Side-chain swaps in a minibinder against a sigma-70 region 2 protein

The target is an RNA polymerase sigma-70 region 2 domain-containing protein from Eubacteriales.

Target sequence: MLAFYLSLIDSPEARTKFENIYYSYRSVMFHSANQVLHNAHDAEDIVADSFLAVINILDAIDSTDEDKHGI

Starting binder sequence: MKKDKMIDFLISTVESDDKNAFESVKEFAEEEGNPKNVIAIYLILIEMRKKYKRLLKRNGGKVSEDDVLKFLKVFATLLFHLIDQ

A model of the two together, with the target as the first chain:
């Protein structure tokens, strides 16, 4: 799964940020979801959707950072 | 400390999801000095709330806002940590 997520990210800086967030939060995200859902498959699905959403916001963040530094 | 208050504000605004909620988020985002990222986080939390509620309905036909908000708080913490990097 991590390699798939990284393939969707163009910037090396963004890949590093995502990798740090992924390892820092994957377990707590799964645990939090599973404690409520009591279904490991559904918990994994919601966690996967969460990390896909992280990729979308990374694209927005990287554009803003480049504009600030470039200007 | 300050991130905790921002997260609590966004979660309460996601919960209310009324026509005034988005204007409140825009005002808050301008005060924080990074309005694009705060608005993006809010919209992502709204999307994830919909997904989570659908899963809860399938699991028992009952939807608990407290359960949804607990997960969203963890996710918002993740998203603000991402911005800080």
């Amino acid at each position: 799964m991590l390699a798939f997520y990284l393939s969707l990210i163009d910037s090396p800086e963004a890949r590093t940020k995502f990798e740090n967030i992924y390892y820092s939060y994957r377990s707590v995200m799964f645990h939090s979801a599973n404690q409520v859902l009591h279904n490991a498959h559904d918990a994994e699905d919601i966690v996967a959707d969460s990390f896909l959403a992280v990729i979308n916001i990374l694209d927005a963040i990287d554009s803003t950072d480049e504009d600030k530094h470039g200007i | 400390m300050k991130k905790d208050k921002m997260i609590d504000f966004l979660i309460s605004t996601v919960e209310s999801d009324d026509k005034n909620a988005f204007e409140s988020v825009k005002e808050f985002a301008e005060e924080e000095g990074n309005p694009k990222n705060v608005i993006a986080i809010y919209l992502i939390l709204i999307e994830m709330r919909k997904k989570y509620k659908r899963l809860l309905k399938r699991n028992g036909g009952k939807v608990s806002e407290d359960d949804v908000l607990k997960f969203l708080k963890v996710f918002a913490t993740l998203l603000f940590h991402l911005i800080d990097q």

Nothing here comes from a measurement; every structure and outcome is predicted.

The first trial makes the swaps N37D/I41K in the starting binder, which serves as the parent sequence. Binder N37 and I41 only graze target I61 and I57, respectively. Adding these swaps is predicted to make binding far weaker. No reliable model of the complex emerges, and the parent sequence stays. Both swaps put a charge beside a hydrophobic target residue, where shedding water may be costly.

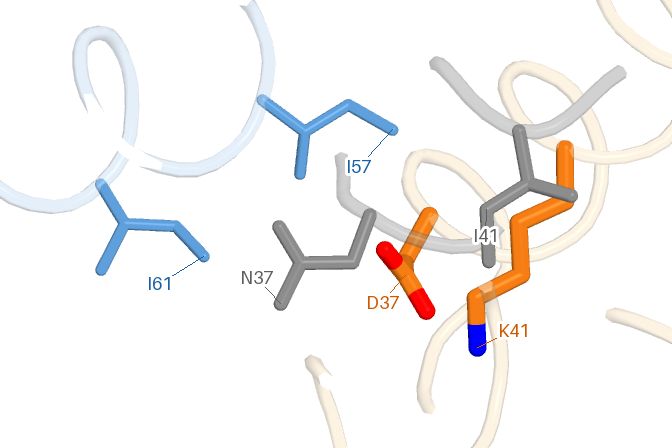
N37D/I41K beside target I57 and I61, with old side chains gray, new ones orange and target residues blue. These views use one predicted model apiece and draw its polar contacts as dashes; the text counts only contacts that most of the models share.

Trial 2 is K51R/L82Q. Binder K51 forms a salt bridge with target D49, and L82 rests against target K17, I21 and L58. The pair is likely a large setback and is dropped. The binder cannot be placed with confidence. Since arginine preserves the charge, the polar glutamine in a largely nonpolar site is the more natural suspect.

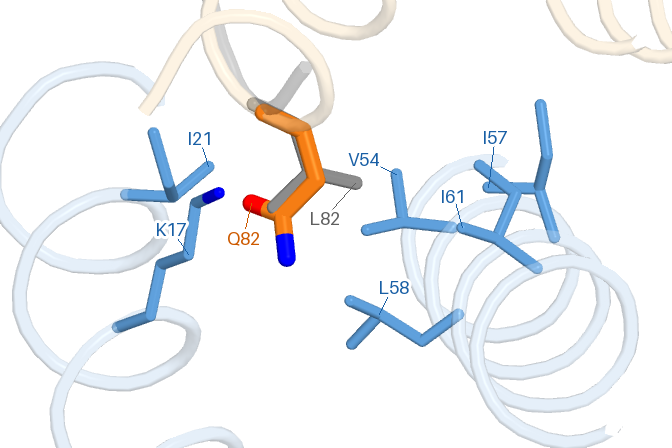
L82Q with target residues including K17, I21 and L58.

Trial 3 is S24K/G61K/D67T/F71Y. Binder S24 and G61 make no lasting target contact, D67 touches target V36, and F71 sits among target M29, S32, A33 and I46. Relative to the parent sequence, these swaps make the predicted interaction stronger, and all are carried forward. Y71 keeps the ring's contacts and adds hydrogen bonds to target S50 and the backbone of I46. T67 still meets target V36, K61 reaches target L37, and K24 stays off the interface. Binder K36 and N59 gain hydrogen bonds to target T64 and D42, respectively. A hydroxyl with ready partners and the removal of a charge beside valine may both help, though neither is tested alone.

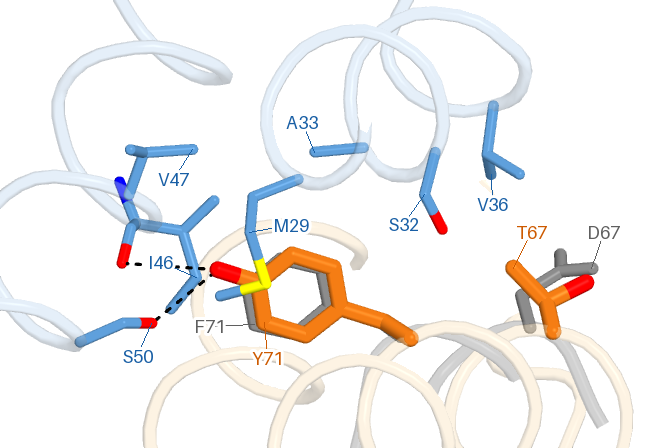
F71Y and D67T with target residues including M29, V36, I46 and S50.

Trial 4 is Y52D/Y71F/L78F/H81N. Binder Y52 lies against target L37 and I46, and Y71 makes the bonds just described. L78 contacts target I21, Y25, M29 and F51, while H81 touches target I21 and hydrogen-bonds to Y25. This variant is predicted to bind far less tightly than the parent sequence and is set aside. With no dependable structure, the cause is open: charge on a hydrophobic patch, lost hydrogen bonds and crowding are all plausible.

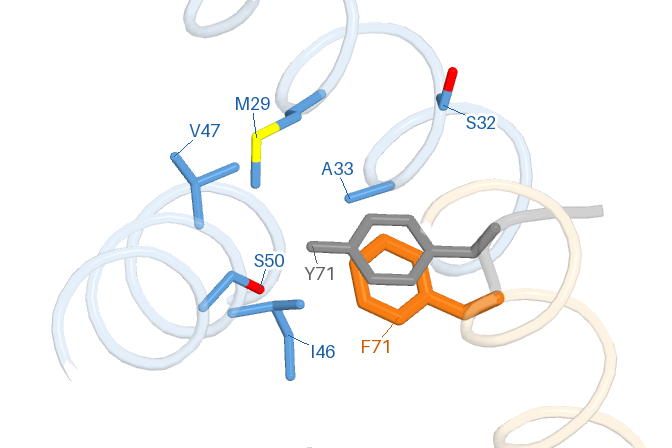
Y71F with target residues including M29, I46 and S50.

Trial 5 is L78K/Q85M. Binder L78 occupies the pocket lined by target I21, Y25, M29 and F51, and Q85 hydrogen-bonds to target N20 and the backbone of K17. Should the binder carry these swaps, its affinity is expected to fall sharply, so neither is kept. The model finds no convincing arrangement. Lysine would probably bury an unpaired charge, and methionine cannot reproduce the amide's hydrogen bonds.

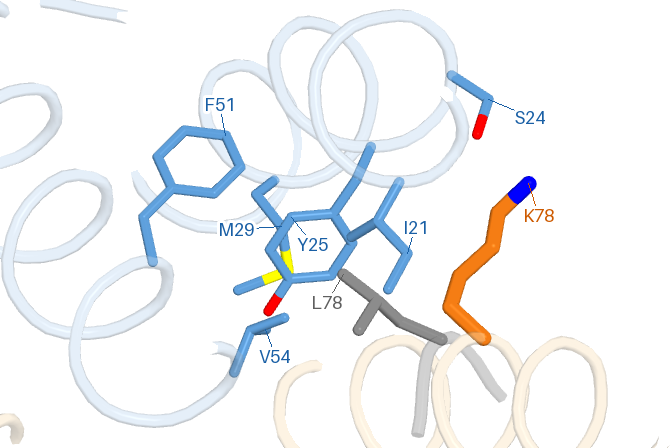
L78K with target residues including I21, Y25, M29 and F51.

Trial 6 is G33D/I41R. Binder G33 lies in a loop without steady target contact, and I41 brushes target I57. In simulations of the complex, the variant is predicted to bind far less favorably than the parent sequence, which stands. The variant's placement is uncertain. As in trial 1, position 41 receives a positive charge, suggesting that even a marginal contact may need to stay nonpolar, although losing the loop glycine could also strain the fold.

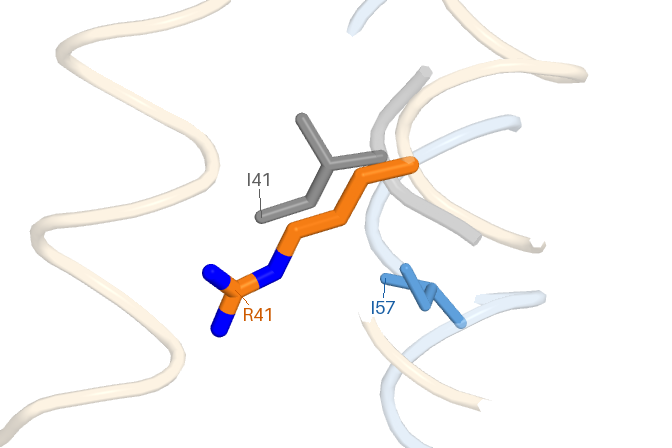
I41R beside target I57.

Trial 7 is N37Q/M48L/Y52D/L56I. Binder M48 spans target I46, D49 and S50, and Y52 covers target L37 and I46. N37 lightly touches target I61, as L56 does target V36 and L37. Adding these swaps is expected to weaken binding greatly, and they are discarded. No trustworthy complex results. Y52D, shared with trial 4, is a reasonable suspect because aspartate is a poor partner for aliphatic side chains.

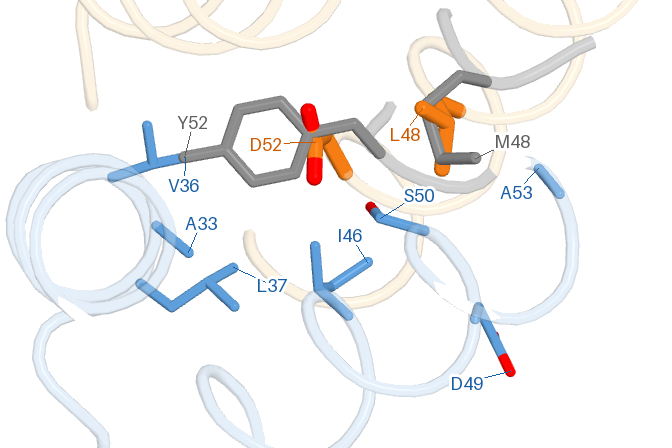
Y52D and M48L with target residues including L37, I46, D49 and S50.

Trial 8 is Y52F/Y71F/I83S/Q85Y. Binder Y52 contacts target L37 and I46, and I83 contacts target I61. Y71 hydrogen-bonds to target I46 and S50, and Q85 to target K17 and N20. The set is likely a setback and is not kept. Both phenylalanines remain well packed, but positions 71 and 85 lose their hydrogen bonds, and S83 scarcely reaches target I61. Those losses presumably outweigh the added contact of F52 with target A33 and V36.

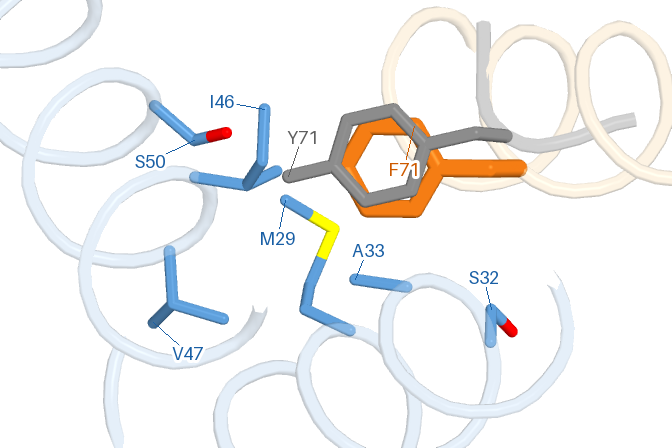
Y71F amid target residues including S32, A33, I46 and S50.

Trial 9 is L55E/F75N. Binder L55 leans on target L37, D42 and I46, and F75 on target M29 and S50. Relative to the parent sequence, the pair makes the computed interaction much weaker and is dropped. No binding geometry is well supported. Glutamate may repel target D42, while asparagine removes a broad hydrophobic surface from the middle of the interface.

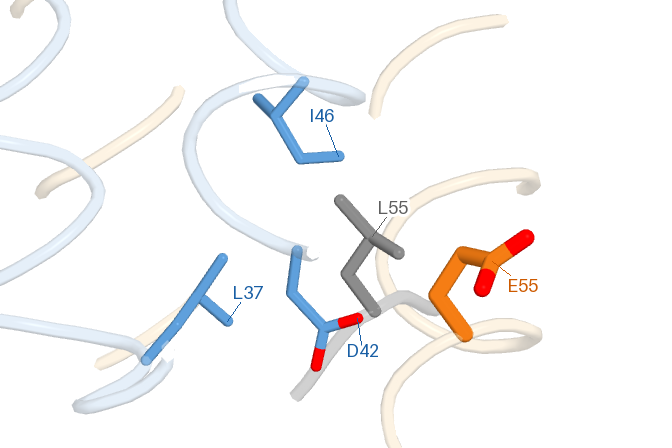
L55E with target L37, D42 and I46.

Trial 10 is N59L/D84E. Binder N59 hydrogen-bonds to target D42, and D84 has no regular partner on the target. This variant is predicted to bind about as tightly as the parent sequence, which is retained. L59 rests against target D42 without the bond, while binder K61 gains one to the backbone of target L37. This edge of the interface seems able to trade one contact for another.

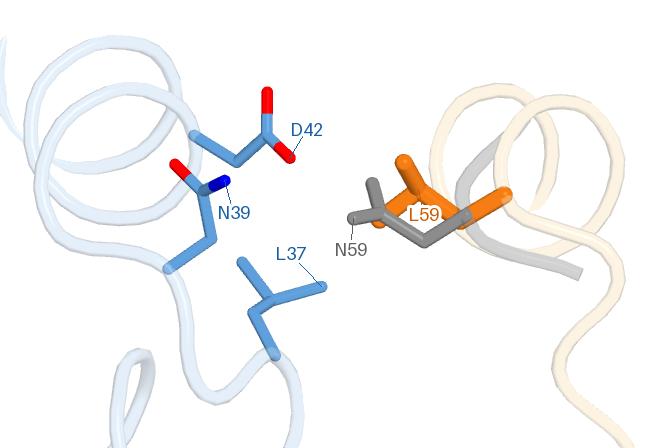
N59L with target L37, N39 and D42.

Trial 11 is L78A/Q85N. Binder L78 fills its hydrophobic pocket, and Q85 bonds to target K17 and N20. Should the binder carry both swaps, its affinity is expected to fall, so they are left behind. A78 retains only target Y25, and N85 just brushes target K17. Each shorter side chain loses contacts, and either loss could account for the result.

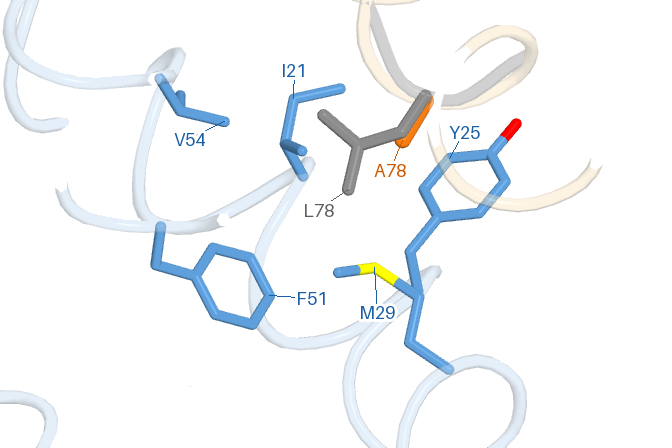
L78A with target I21, Y25, M29, F51 and V54.

Trial 12 is K61R/Y71S. Binder K61 touches target L37, and Y71 nestles among target M29, S32, A33 and I46 while bonding to S50. In simulations, the variant is predicted to bind less favorably than the parent sequence and is not adopted. R61 adds hydrogen bonds to target H38 and the backbone of V36, but S71 makes only a bond to target S32, and binder M48 loses its packing. New polar contacts apparently cannot replace the central ring.

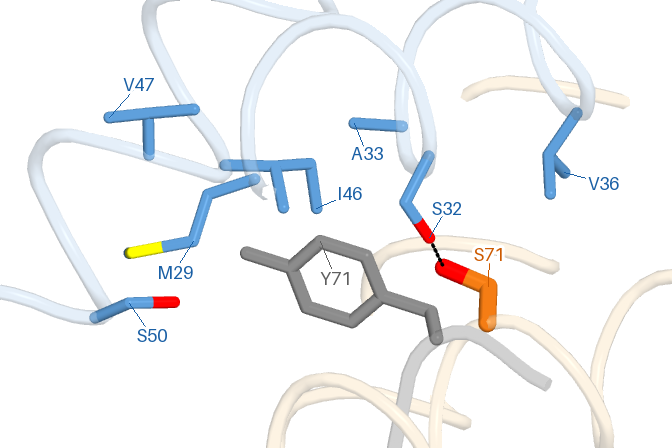
Y71S with target residues including M29, S32, I46 and S50.

Trial 13 is L55H/Q85N. Binder L55 meets target L37, D42 and I46, and Q85 bonds to target K17 and N20. Adding this pair is expected to make binding weaker, so the parent sequence stays. H55 lies against target D45 and I46, and N85 again forms neither hydrogen bond. Asparagine, one methylene shorter than glutamine, may lack the necessary reach, though histidine could contribute too.

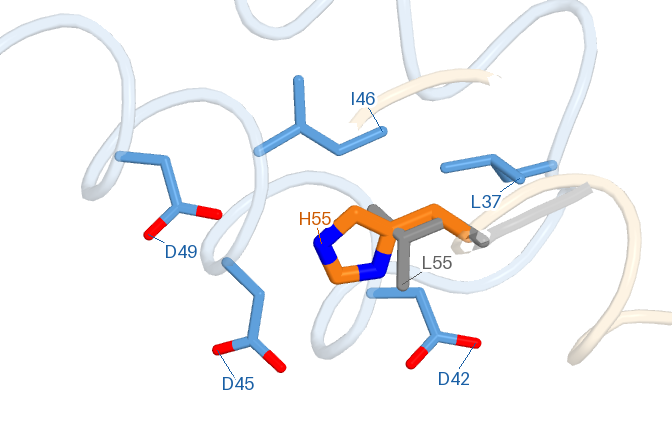
L55H with target residues including L37, D42, D45 and I46.

Trial 14 is L55I/N59F/T67V/K70S. Binder L55 contacts target L37, D42 and I46, N59 bonds to target D42, T67 touches target V36, and K70 skims target S32. The combination is likely a setback and is dropped. I55 loses target D42, F59 lies against that acid, V67 keeps its contact, and S70 has none. An aromatic ring may suit the carboxylate poorly; the lost bond alone is a weak explanation, given trial 10.

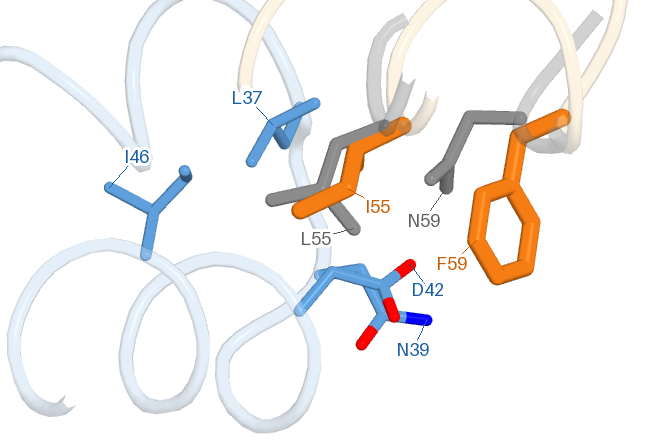
L55I and N59F with target L37, N39, D42 and I46.

Trial 15 is F75L/L78A/D84L/Q85N. Binder F75 touches target M29 and S50, L78 fills its pocket, D84 has no steady contact, and Q85 bonds to target K17 and N20. Relative to the parent sequence, these swaps weaken the modelled interaction, and none is kept. L75 retains only target S50, A78 only target Y25, and neither L84 nor N85 engages the target. Thinner contact along this helix and its tail is the probable cause.

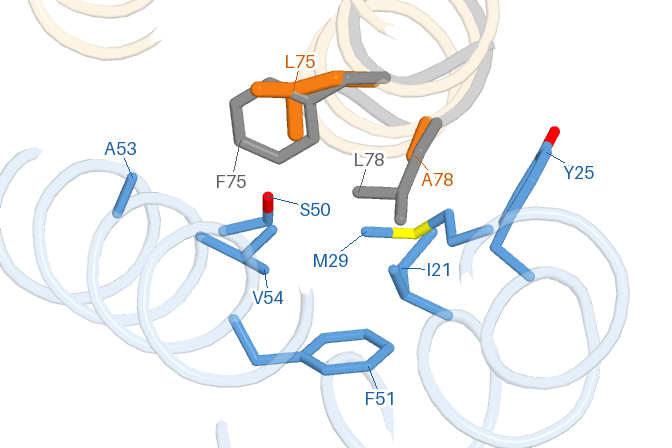
L78A and F75L with target residues including Y25, M29, S50 and F51.

Trial 16 is T67Q/F75G. Binder T67 sits against target V36, and F75 against target M29 and S50. This variant is predicted to bind far less tightly than the parent sequence and is discarded. The binder shifts on the target, both new residues make only glancing contacts, and binder Y52 loses target L37. Glycine probably leaves a cavity and may also destabilize the helix.

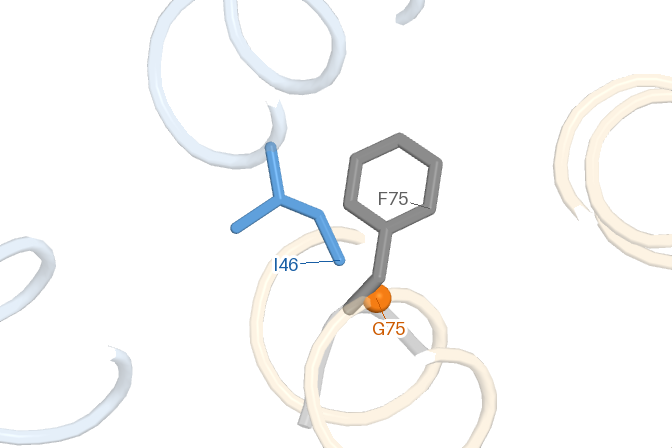
F75G near target I46, with the old binder overlaid on the new pose.

Trial 17 is Y52L/V74I. Binder Y52 contacts target L37 and I46, and V74 contacts target V28 and M29. Should the binder carry these swaps, its affinity is expected to rise, and the variant becomes the parent sequence. L52 and I74 keep the same partners. Binder K51 regains its salt bridge with target D49, and K61 bonds to the backbone of target L37. A closer hydrophobic fit is plausible, but the contacts do not reveal which swap matters.

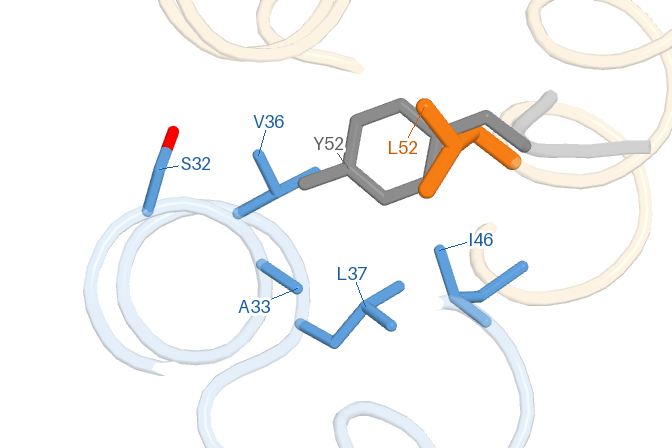
Y52L with target residues including V36, L37 and I46.

Trial 18 is L55A/L78A. Binder L55 now touches target L37 and I46, and L78 still meets target I21, Y25, M29 and F51. In simulations, the variant is predicted to bind about as favorably as the parent sequence, which is retained. A55 hardly reaches target L37, A78 keeps only target Y25, and binder L79 picks up target V54. The contacts do not explain this tolerance. It does suggest that Q85N may have mattered more than L78A in trial 11, although the parent sequence differed.

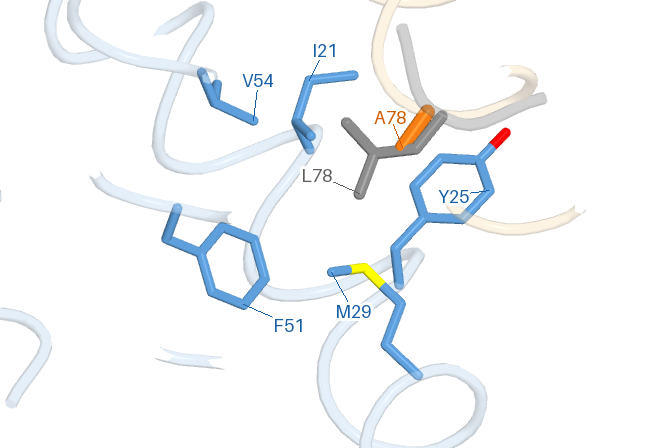
L78A amid target I21, Y25, M29, F51 and V54.

Trial 19 is M48I/K51E/K61I/L82F. Binder M48 lies across target I46, D49 and S50, K51 pairs with target D49, K61 bonds to the backbone of target L37, and L82 contacts target I21, V54 and L58. Adding these swaps is predicted to make binding far weaker, and they are dropped. The complex cannot be modelled reliably. Glutamate would face another acid, making repulsion a likely contributor, and the reshaped hydrophobic side chains may also fit poorly.

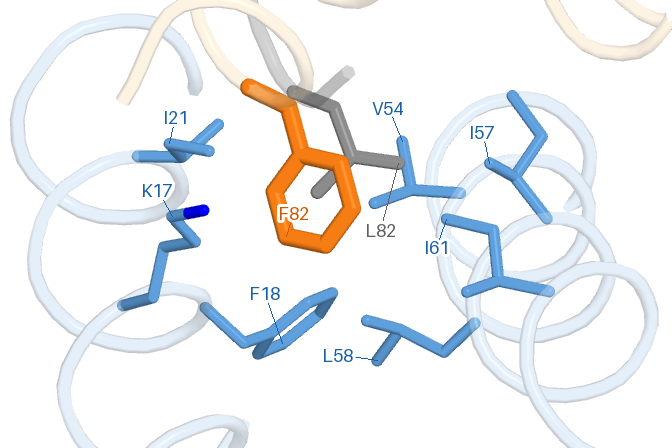
L82F with target residues including I21, V54 and L58.

The best design overall comes from trial 17. It carries S24K/Y52L/G61K/D67T/F71Y/V74I, has a confidently modelled interface, and is predicted to bind better than the starting binder.

Final binder sequence: MKKDKMIDFLISTVESDDKNAFEKVKEFAEEEGNPKNVIAIYLILIEMRKKLKRLLKRNGKKVSEDTVLKYLKIFATLLFHLIDQ

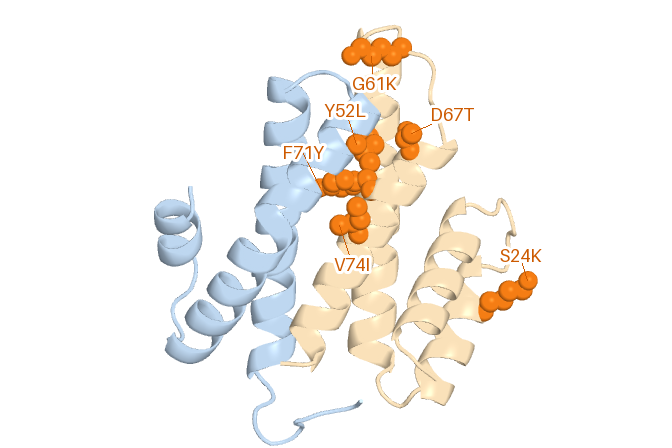
The final complex, with the target pale blue, the binder pale orange and side chains that differ from the start as orange spheres.

Against this target, the predictions favor a hydrophobic face on two binder helices, with a few well-placed polar groups. At its center, Y71 combines ring packing with a hydrogen bond to target S50, beside the bulky nonpolar F75 and M48. Aliphatic L52 and I74, favored as a pair, cover target L37 and I46 and target V28 and M29, respectively. Binder I44, L78, H81 and L82 extend the face toward target I21, Y25, I57 and L58. Around the edge, the favored design has a positive K51 opposite target D49, an uncharged T67 beside target V36, and a glutamine at 85 long enough to reach target N20.

Binder positions 55 and 78 tolerate alanine in the best design, and 59 accepts leucine in an earlier one. The predictions disfavor variants with charge at 41, 52, 55 or 78, an acid at 51, a polar residue at 82, smaller side chains at 71 or 75, or asparagine at 85. Because the swaps come in groups, each of these preferences remains an inference.